# Changes to a minibinder against a pyridoxamine 5'-phosphate oxidase domain protein

The target was a pyridoxamine 5'-phosphate oxidase N-terminal domain-containing protein from the Terrabacteria group.

Target sequence: MLSWRNFSDLEPDLATLGEEIIERTGMVMLGTLRKDGSPRISPVEVLFSEGQLYLGMMWRSKKALDLLRDPRCTVHSATSNRDGSQGDFKVFGKAVPVSDLEERRRYSEAVYEKIGFKPEEPEFHLFSIDVESAALVEFKNEEMTHRVWKAD

Starting binder sequence: MKLNKKERKGIRFFIRLFKFLIRDTKPGEEFPEDTKDDLAETSIELIKMLRKILRDNGESEQVNDIIEQARKAKKEPKLKNILNVIDMLEELLS

Predicted starting complex, target first:
Amino acid sequence: MLSWRNFSDLEPDLATLGEEIIERTGMVMLGTLRKDGSPRISPVEVLFSEGQLYLGMMWRSKKALDLLRDPRCTVHSATSNRDGSQGDFKVFGKAVPVSDLEERRRYSEAVYEKIGFKPEEPEFHLFSIDVESAALVEFKNEEMTHRVWKAD
Amino acid sequence: MKLNKKERKGIRFFIRLFKFLIRDTKPGEEFPEDTKDDLAETSIELIKMLRKILRDNGESEQVNDIIEQARKAKKEPKLKNILNVIDMLEELLS
């Protein structure tokens, strides 16, 4: 399982394409696990910054509490059209809580620059995503291609 | 009230997020429970941003009215209440 930075270093084309797909909406659909193991899907704002894939969440939100209990998650690009011609990108991995105050401060400033609203300490959850596998689906010349990467 | 670039950007972010959350809901339909949770969370965060705008810019009846509507949307996350929040935010930007 690799940090986003290490994944990006190993698979720069896949990471670049995946980031481009996600940034079209700036949102991902996050899959988490409820206490009983059933799935939860939530839209979450995403920030790619300093080589990390960050997900910020409201303090004590159900999706954040899911990740604190069980860090396994799926991060999926939001669907942008019906025919899939713009592609889809998804990551399976683990959400790692970010507790370092300086890193959290840099995140808050970067997300403020991006969207005009920033979370204030201490009342937000911040995670960076470590990658176990990634998949990209894209269409080229009416042909669907599928790229898969898995950590060893 | 004069809004700076970042304040306008933040308002646009919340308009976009509310529109995304309601995108598949028809009039008269109940939202799924997870969508209701997301709408309530979004309403709380909007209220926080609007209160900061008041602190930074001084009192505004228009912004206070939006806060009231967002509180209503938090308590009763129905399509009409969310659309009212969106309309009022768009008016604030105009």
């Amino acid at each position: 399982m690799l940090s986003w930075r290490n994944f990006s270093d190993l698979e720069p084309d896949l990471a670049t394409l995946g980031e481009e797909i996600i940034e079209r909406t700036g949102m991902v659909m996050l899959g988490t696990l409820r206490k009983d193991g059933s799935p939860r899907i939530s839209p979450v704002e995403v920030l790619f910054s300093e080589g990390q894939l960050y997900l910020g969440m409201m303090w004590r939100s159900k999706k954040a509490l899911d990740l604190l209990r069980d860090p396994r998650c799926t991060v999926h690009s939001a669907t942008s059209n019906r025919d899939g011609s713009q592609g889809d990108f998804k990551v399976f991995g683990k959400a790692v809580p970010v507790s370092d105050l300086e890193e959290r401060r840099r995140y808050s400033e970067a997300v403020y620059e991006k969207i005009g609203f920033k979370p204030e300490e201490p009342e937000f959850h911040l995670f960076s995503i470590d990658v176990e596998s990634a998949a990209l689906v894209e269409f080229k010349n009416e042909e669907m291609t599928h790229r898969v990467w898995k950590a060893d | 009230m004069k809004l700076n670039k970042k304040e306008r950007k933040g308002i646009r972010f919340f308009i976009r997020l509310f529109k995304f959350l309601i995108r598949d809901t028809k009039p008269g339909e109940e939202f799924p429970e997870d969508t209701k949770d997301d709408l309530a969370e979004t309403s709380i965060e909007l209220i926080k941003m609007l209160r900061k705008i008041l602190r930074d810019n001084g009192e505004s009846e228009q912004v206070n009215d939006i806060i009231e509507q967002a509180r209503k949307a938090k308590k009763e996350p129905k399509l009409k209440n969310i659309l009212n929040v969106i309309d009022m935010l768009e008016e604030l930007l105009s």

All structures and binding outcomes described here were predicted by computer, not measured.

## K9L and D34N

With K9L and D34N, predicted binding came out weaker than for the starting design, which remained the current lead. Binder Lys9 had hydrogen-bonded to the backbone of target Glu113, and binder Asp34 had formed salt bridges with target Arg34 and Arg40. The mutant could not be placed reliably, and losing either charged side chain may have mattered.

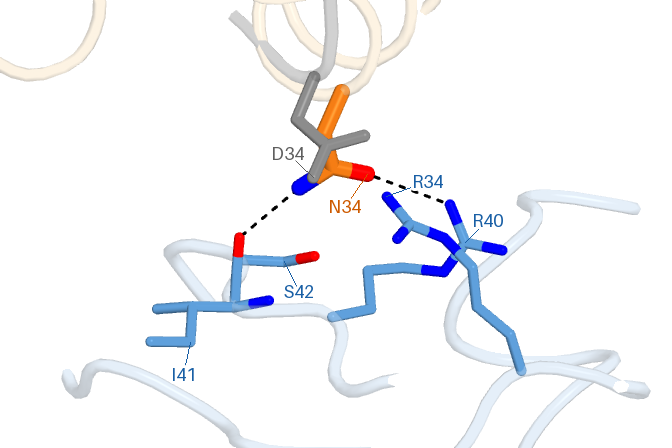
D34N near target Arg34, Arg40, Ile41 and Ser42, with the old side chain gray, the new one orange and target residues blue. Throughout, dashed lines are the polar contacts of just the one model drawn; some don't hold up in repeat predictions, and the text doesn't count them.

## F13Y

Modelling F13Y suggested better binding, and this mutant became the current lead. Both rings, on the binder's first helix, rested against target Ile115, while binder Lys9 gained a hydrogen bond to the backbone of target Lys114. The added hydroxyl had no evident partner, so its benefit may have been indirect.

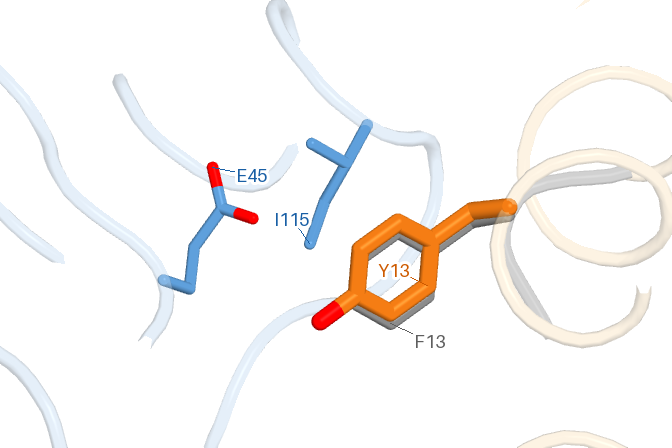
F13Y beside target Glu45 and Ile115.

## D38F

Predicted affinity for the D38F mutant fell sharply. Asp38, on the binder's second helix, had paired with target Lys63. No dependable complex emerged, perhaps because a bulky, nonpolar ring fitted poorly beside that lysine.

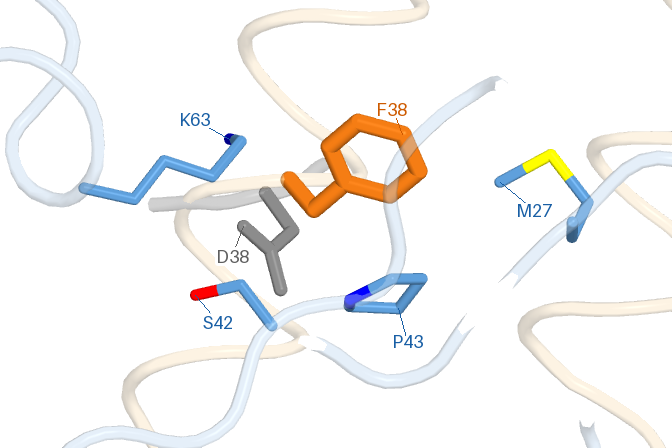
D38F among target Met27, Ser42, Pro43 and Lys63.

## F14L and D34T

The computed effect of F14L with D34T was strongly unfavorable. Binder Phe14 had lain against target Phe117, and binder Asp34 had engaged target Arg34 and Arg40. The mutant's placement was uncertain, but removing both an aromatic ring and a complementary charge plausibly weakened two separate patches.

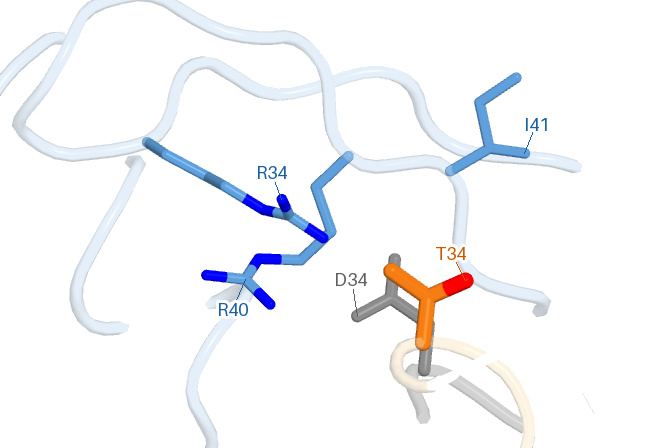
D34T near target Arg34, Arg40 and Ile41.

## F20L and D37N

F20L with D37N made a much worse binder in the prediction. Binder Phe20 had covered target Met29 and Pro43, whereas leucine reached only Pro43. Binder Asn37 still touched target Lys62 but lacked aspartate's salt bridge, and binder Leu17 shifted from target Met27 to Pro43. Both reduced packing and lost charge could have contributed.

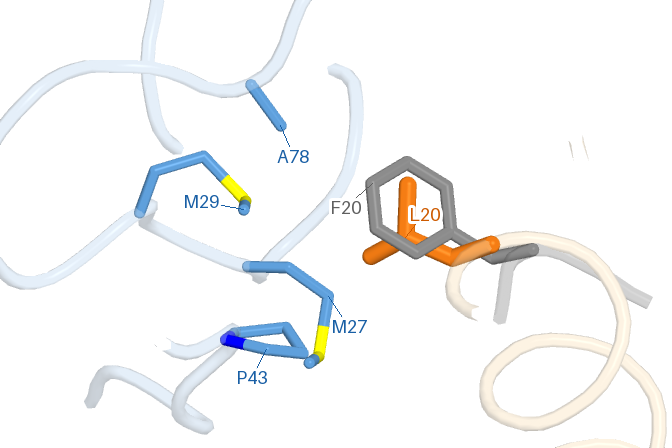
F20L among target Met27, Met29, Pro43 and Ala78.

## F20V and E45F

With F20V and E45F, modelled binding came out weaker than for the current lead. Binder Val20 kept target Pro43 but lost Met29, while binder Phe45 met target Met58 and Phe117, as glutamate had. New contacts along the first helix apparently did not compensate, although neither change could be blamed alone.

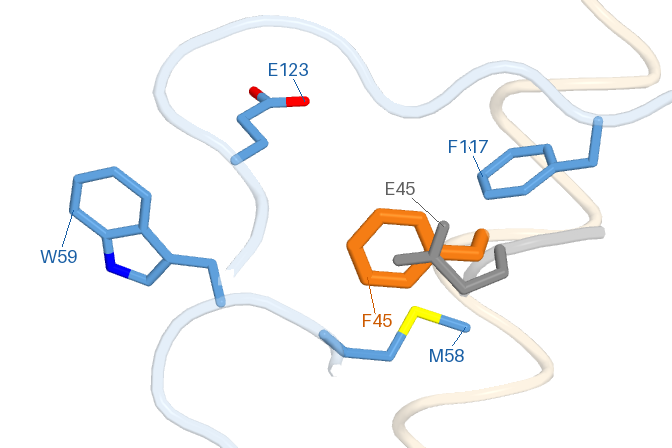
E45F near target Met58, Trp59, Phe117 and Glu123.

## L21I and E45Q

Modelling L21I with E45Q suggested better binding, and both changes entered the current lead. Binder Ile21 stayed on target Pro43, and binder Gln45 on target Met58 and Phe117, a nonpolar pair that may prefer a neutral neighbor. Binder Lys9 and Phe20 gained contacts with target Gly116 and Ala78, respectively.

The improvement came despite several losses, including the hydrogen bond to target Lys114 and the salt bridge from binder Asp38 to target Lys63. That bridge thus seemed dispensable, pointing to bulk as the likelier problem with D38F.

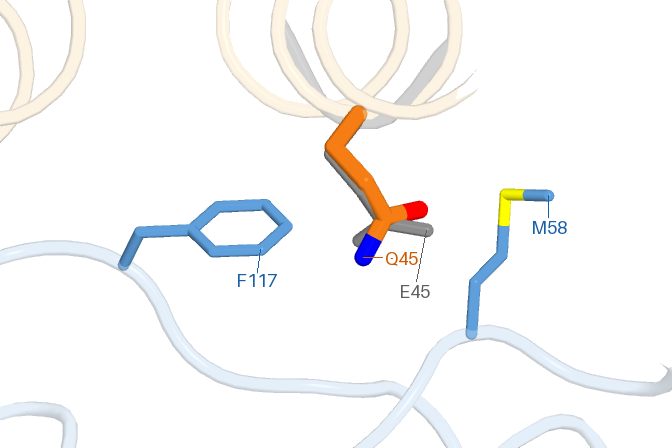
E45Q beside target Met58 and Phe117.

## Y13L and E41Q

Predicted affinity for the mutant carrying Y13L and E41Q dropped steeply. Binder Tyr13 had leaned on target Ile115, while binder Glu41 had touched target Met58 and paired with Lys63. Either the ring or the charge may have been needed, but no trustworthy structure was available to distinguish them.

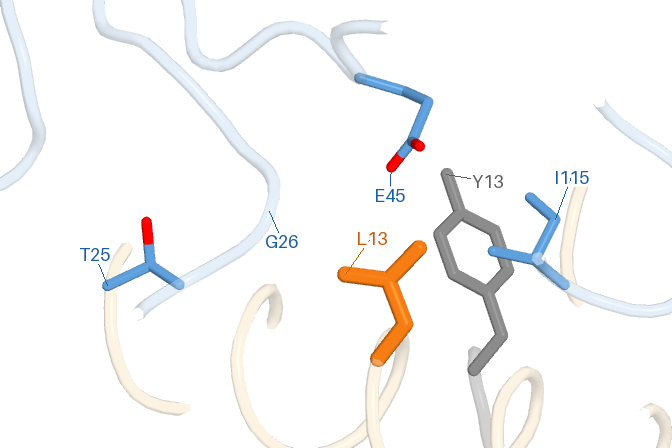
Y13L near target Thr25, Gly26, Glu45 and Ile115.

## F20Y and D37F

The predicted effect of F20Y with D37F was highly unfavorable, and the binding geometry was left unresolved. Binder Phe20 had occupied a nonpolar patch of target Met29, Pro43 and Ala78, where a hydroxyl might be costly to bury. Phenylalanine also could not replace the salt bridge from binder Asp37 to target Lys62.

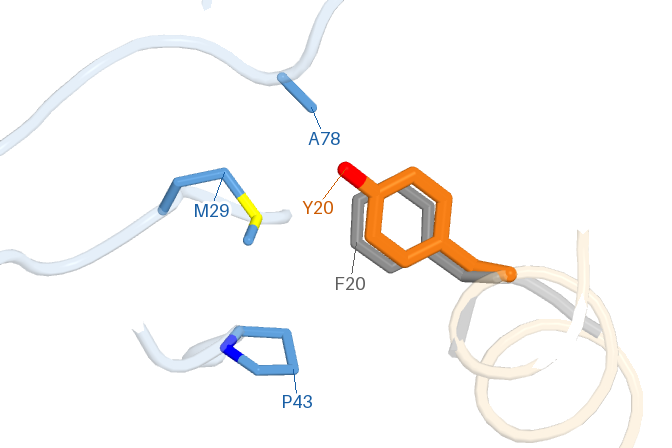
F20Y laid onto the earlier design's pose, with target Met29, Pro43 and Ala78.

## D34Y and Q45F

D34Y with Q45F gave a far worse predicted binder, with no reliable placement. Aromatic rings replaced the binder's acid facing target Arg34 and Arg40 and its amide against target Met58 and Phe117. Every mutant lacking binder Asp34 fared badly, suggesting that its charge mattered, though each carried a second change.

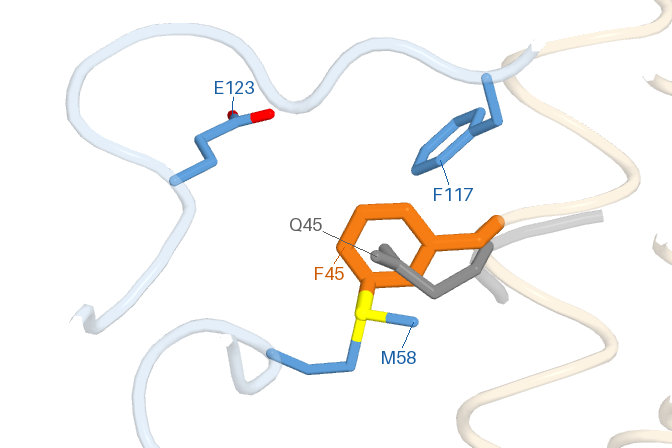
Q45F near target Met58, Phe117 and Glu123.

## D37N

With D37N alone, computed binding came out weaker than for the current lead. Binder Asn37 remained against target Lys62 without the salt bridge, and a regained contact between binder Glu41 and target Ser61 did not make up the difference. Because asparagine closely matches aspartate in size, the comparison pointed to charge.

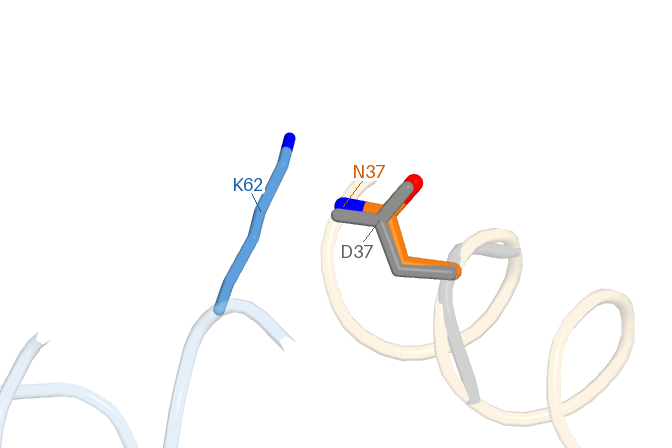
D37N beside target Lys62.

## K6M and R23E

Modelling K6M with R23E suggested better binding, and the pair joined the current lead. Binder Lys6 had touched target Tyr112 and Gly116 and formed a salt bridge with Glu113; methionine instead packed against Tyr112 and Glu113. Binder position 23 had no lasting target contact in either form. Nonpolar packing at position 6 may have helped, but an indirect effect of reversing the charge at 23 was also possible.

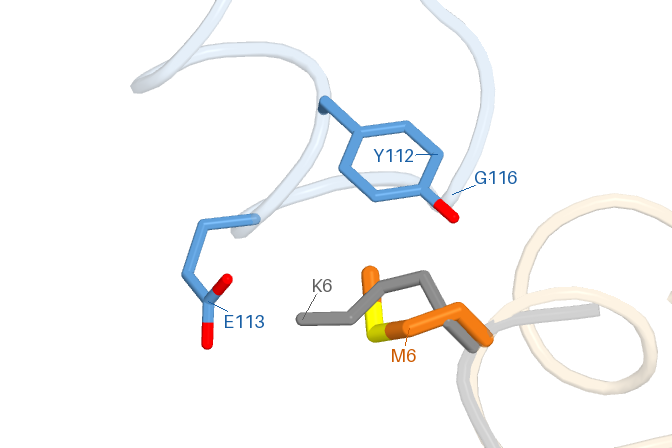
K6M near target Tyr112, Glu113 and Gly116.

## F14L

Predicted affinity for the F14L mutant went down. Binder Phe14 had packed against target Phe117, whereas leucine made no persistent contact. Hydrophobicity alone seemed insufficient here without the reach and flat face of the ring.

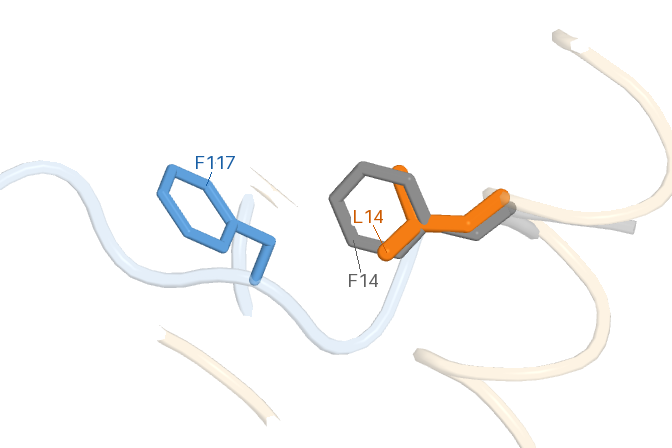
F14L beside target Phe117.

## R51K and P77I

The computed effect of R51K with P77I was roughly neutral, and neither was kept. Binder positions 51, in the second helix, and 77, in a loop, had no stable target contacts before or after. Binder Phe20 lost a contact with target Met27 at little apparent cost.

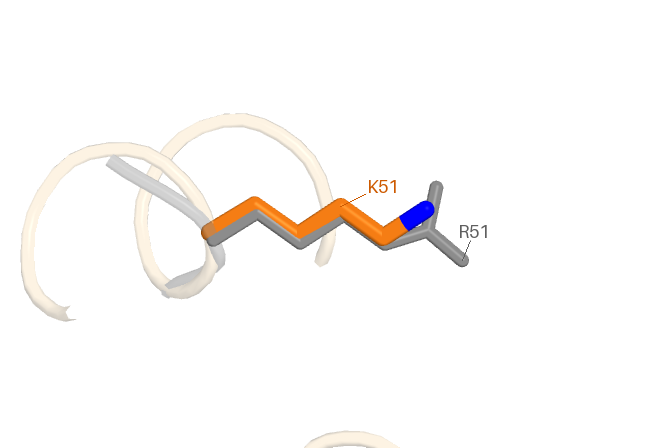
R51K, with no target residue close enough to draw.

## A40E and P77I

A40E with P77I brought essentially no change in predicted binding, so the current lead stood. Neither binder position engaged the target consistently in either form, which probably explained why even an added charge was tolerated.

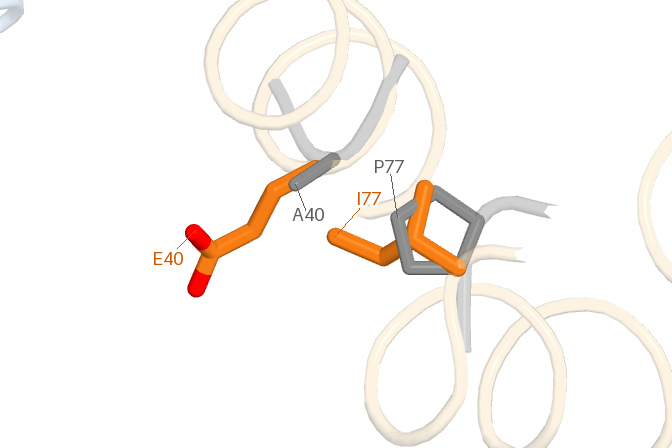
A40E and P77I, with no target residue within drawing range.

## K48I and R51K

With K48I and R51K, predicted binding came out about equal to that of the current lead, which was retained. Binder Lys48 had formed a salt bridge with target Glu123, whereas isoleucine only grazed target Phe117; binder position 51 remained uninvolved. This bridge apparently contributed little, unlike the one to target Lys62.

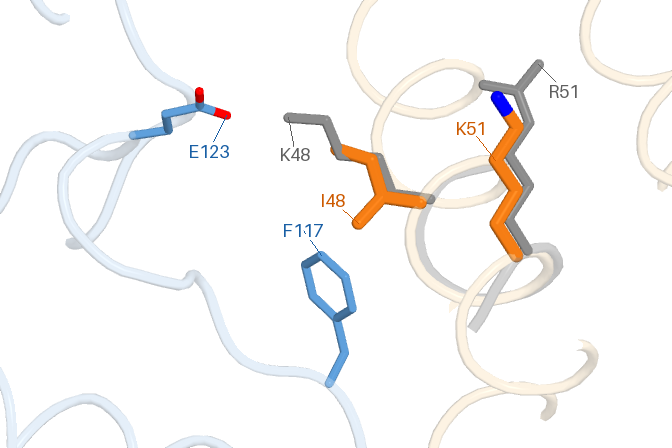
K48I and R51K, with target Phe117 and Glu123.

## R16K and I44G

Modelling R16K with I44G suggested poorer binding. Binder Lys16 preserved arginine's hydrogen bond to the backbone of target Thr25, but binder Gly44 lost isoleucine's contact with target Met58. Glycine, which also tends to destabilize helices, was the likelier cause, although it was not tested alone.

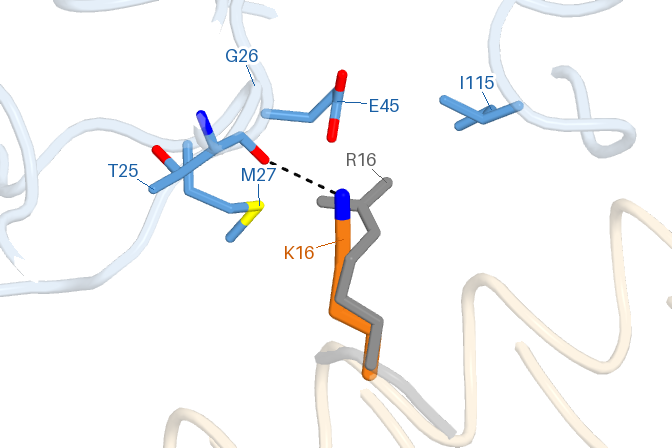
R16K near target Thr25, Gly26, Met27, Glu45 and Ile115.

## A40E and R51K

Predicted affinity for the mutant carrying A40E and R51K stayed about the same, and neither change was adopted. Both sat on the binder's second helix without sustained target contacts, old or new, consistent with their earlier tolerance.

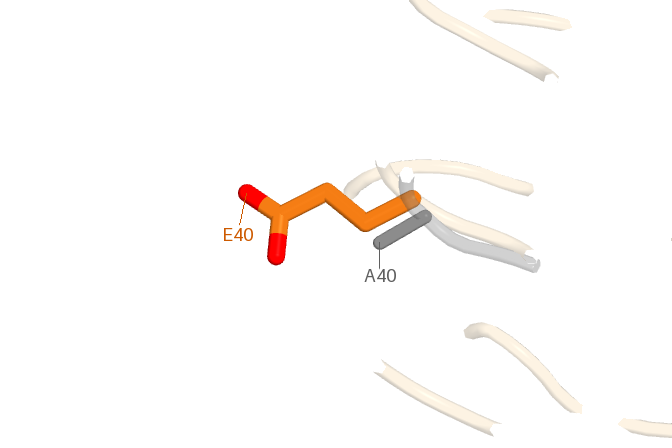
A40E, with no target residue near enough to show.

## The final design and what the target favored

The best design carried K6M, F13Y, L21I, R23E and E45Q. Its interface was confidently modelled, and it was predicted to bind far better than the starting design.

Final sequence: MKLNKMERKGIRYFIRLFKFIIEDTKPGEEFPEDTKDDLAETSIQLIKMLRKILRDNGESEQVNDIIEQARKAKKEPKLKNILNVIDMLEELLS

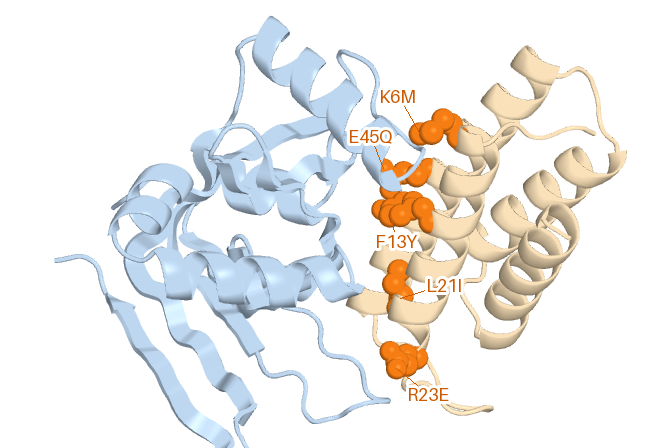
The final complex, with the target pale blue, the binder pale orange and side chains differing from the start as orange spheres.

On the binder's first helix, the predictions favored aromatic and nonpolar side chains: Tyr13 against target Ile115, Phe14 against target Phe117, and Phe20 across target Met27, Met29, Pro43 and Ala78. Single changes supported the first two, while the case for Phe20 rested on paired changes. Binder Met6 and Ile21 packed alongside them, each adopted as part of a pair.

On the second helix, the predictions favored acids facing the target's basic residues: Asp34 at Arg34 and Arg40, Asp37 at Lys62, and Glu41 at Lys63, with only Asp37 tested alone. Uncharged binder Ile44, Gln45 and Met49 covered the patch formed by target Met58 and Phe117.

The predictions argued against shrinking the aromatic residues, neutralizing those acids, placing a bulky ring at binder position 38 or, more tentatively, putting glycine at 44. The changes tried at binder positions 40, 48, 51 and 77 were tolerated but offered no predicted gain.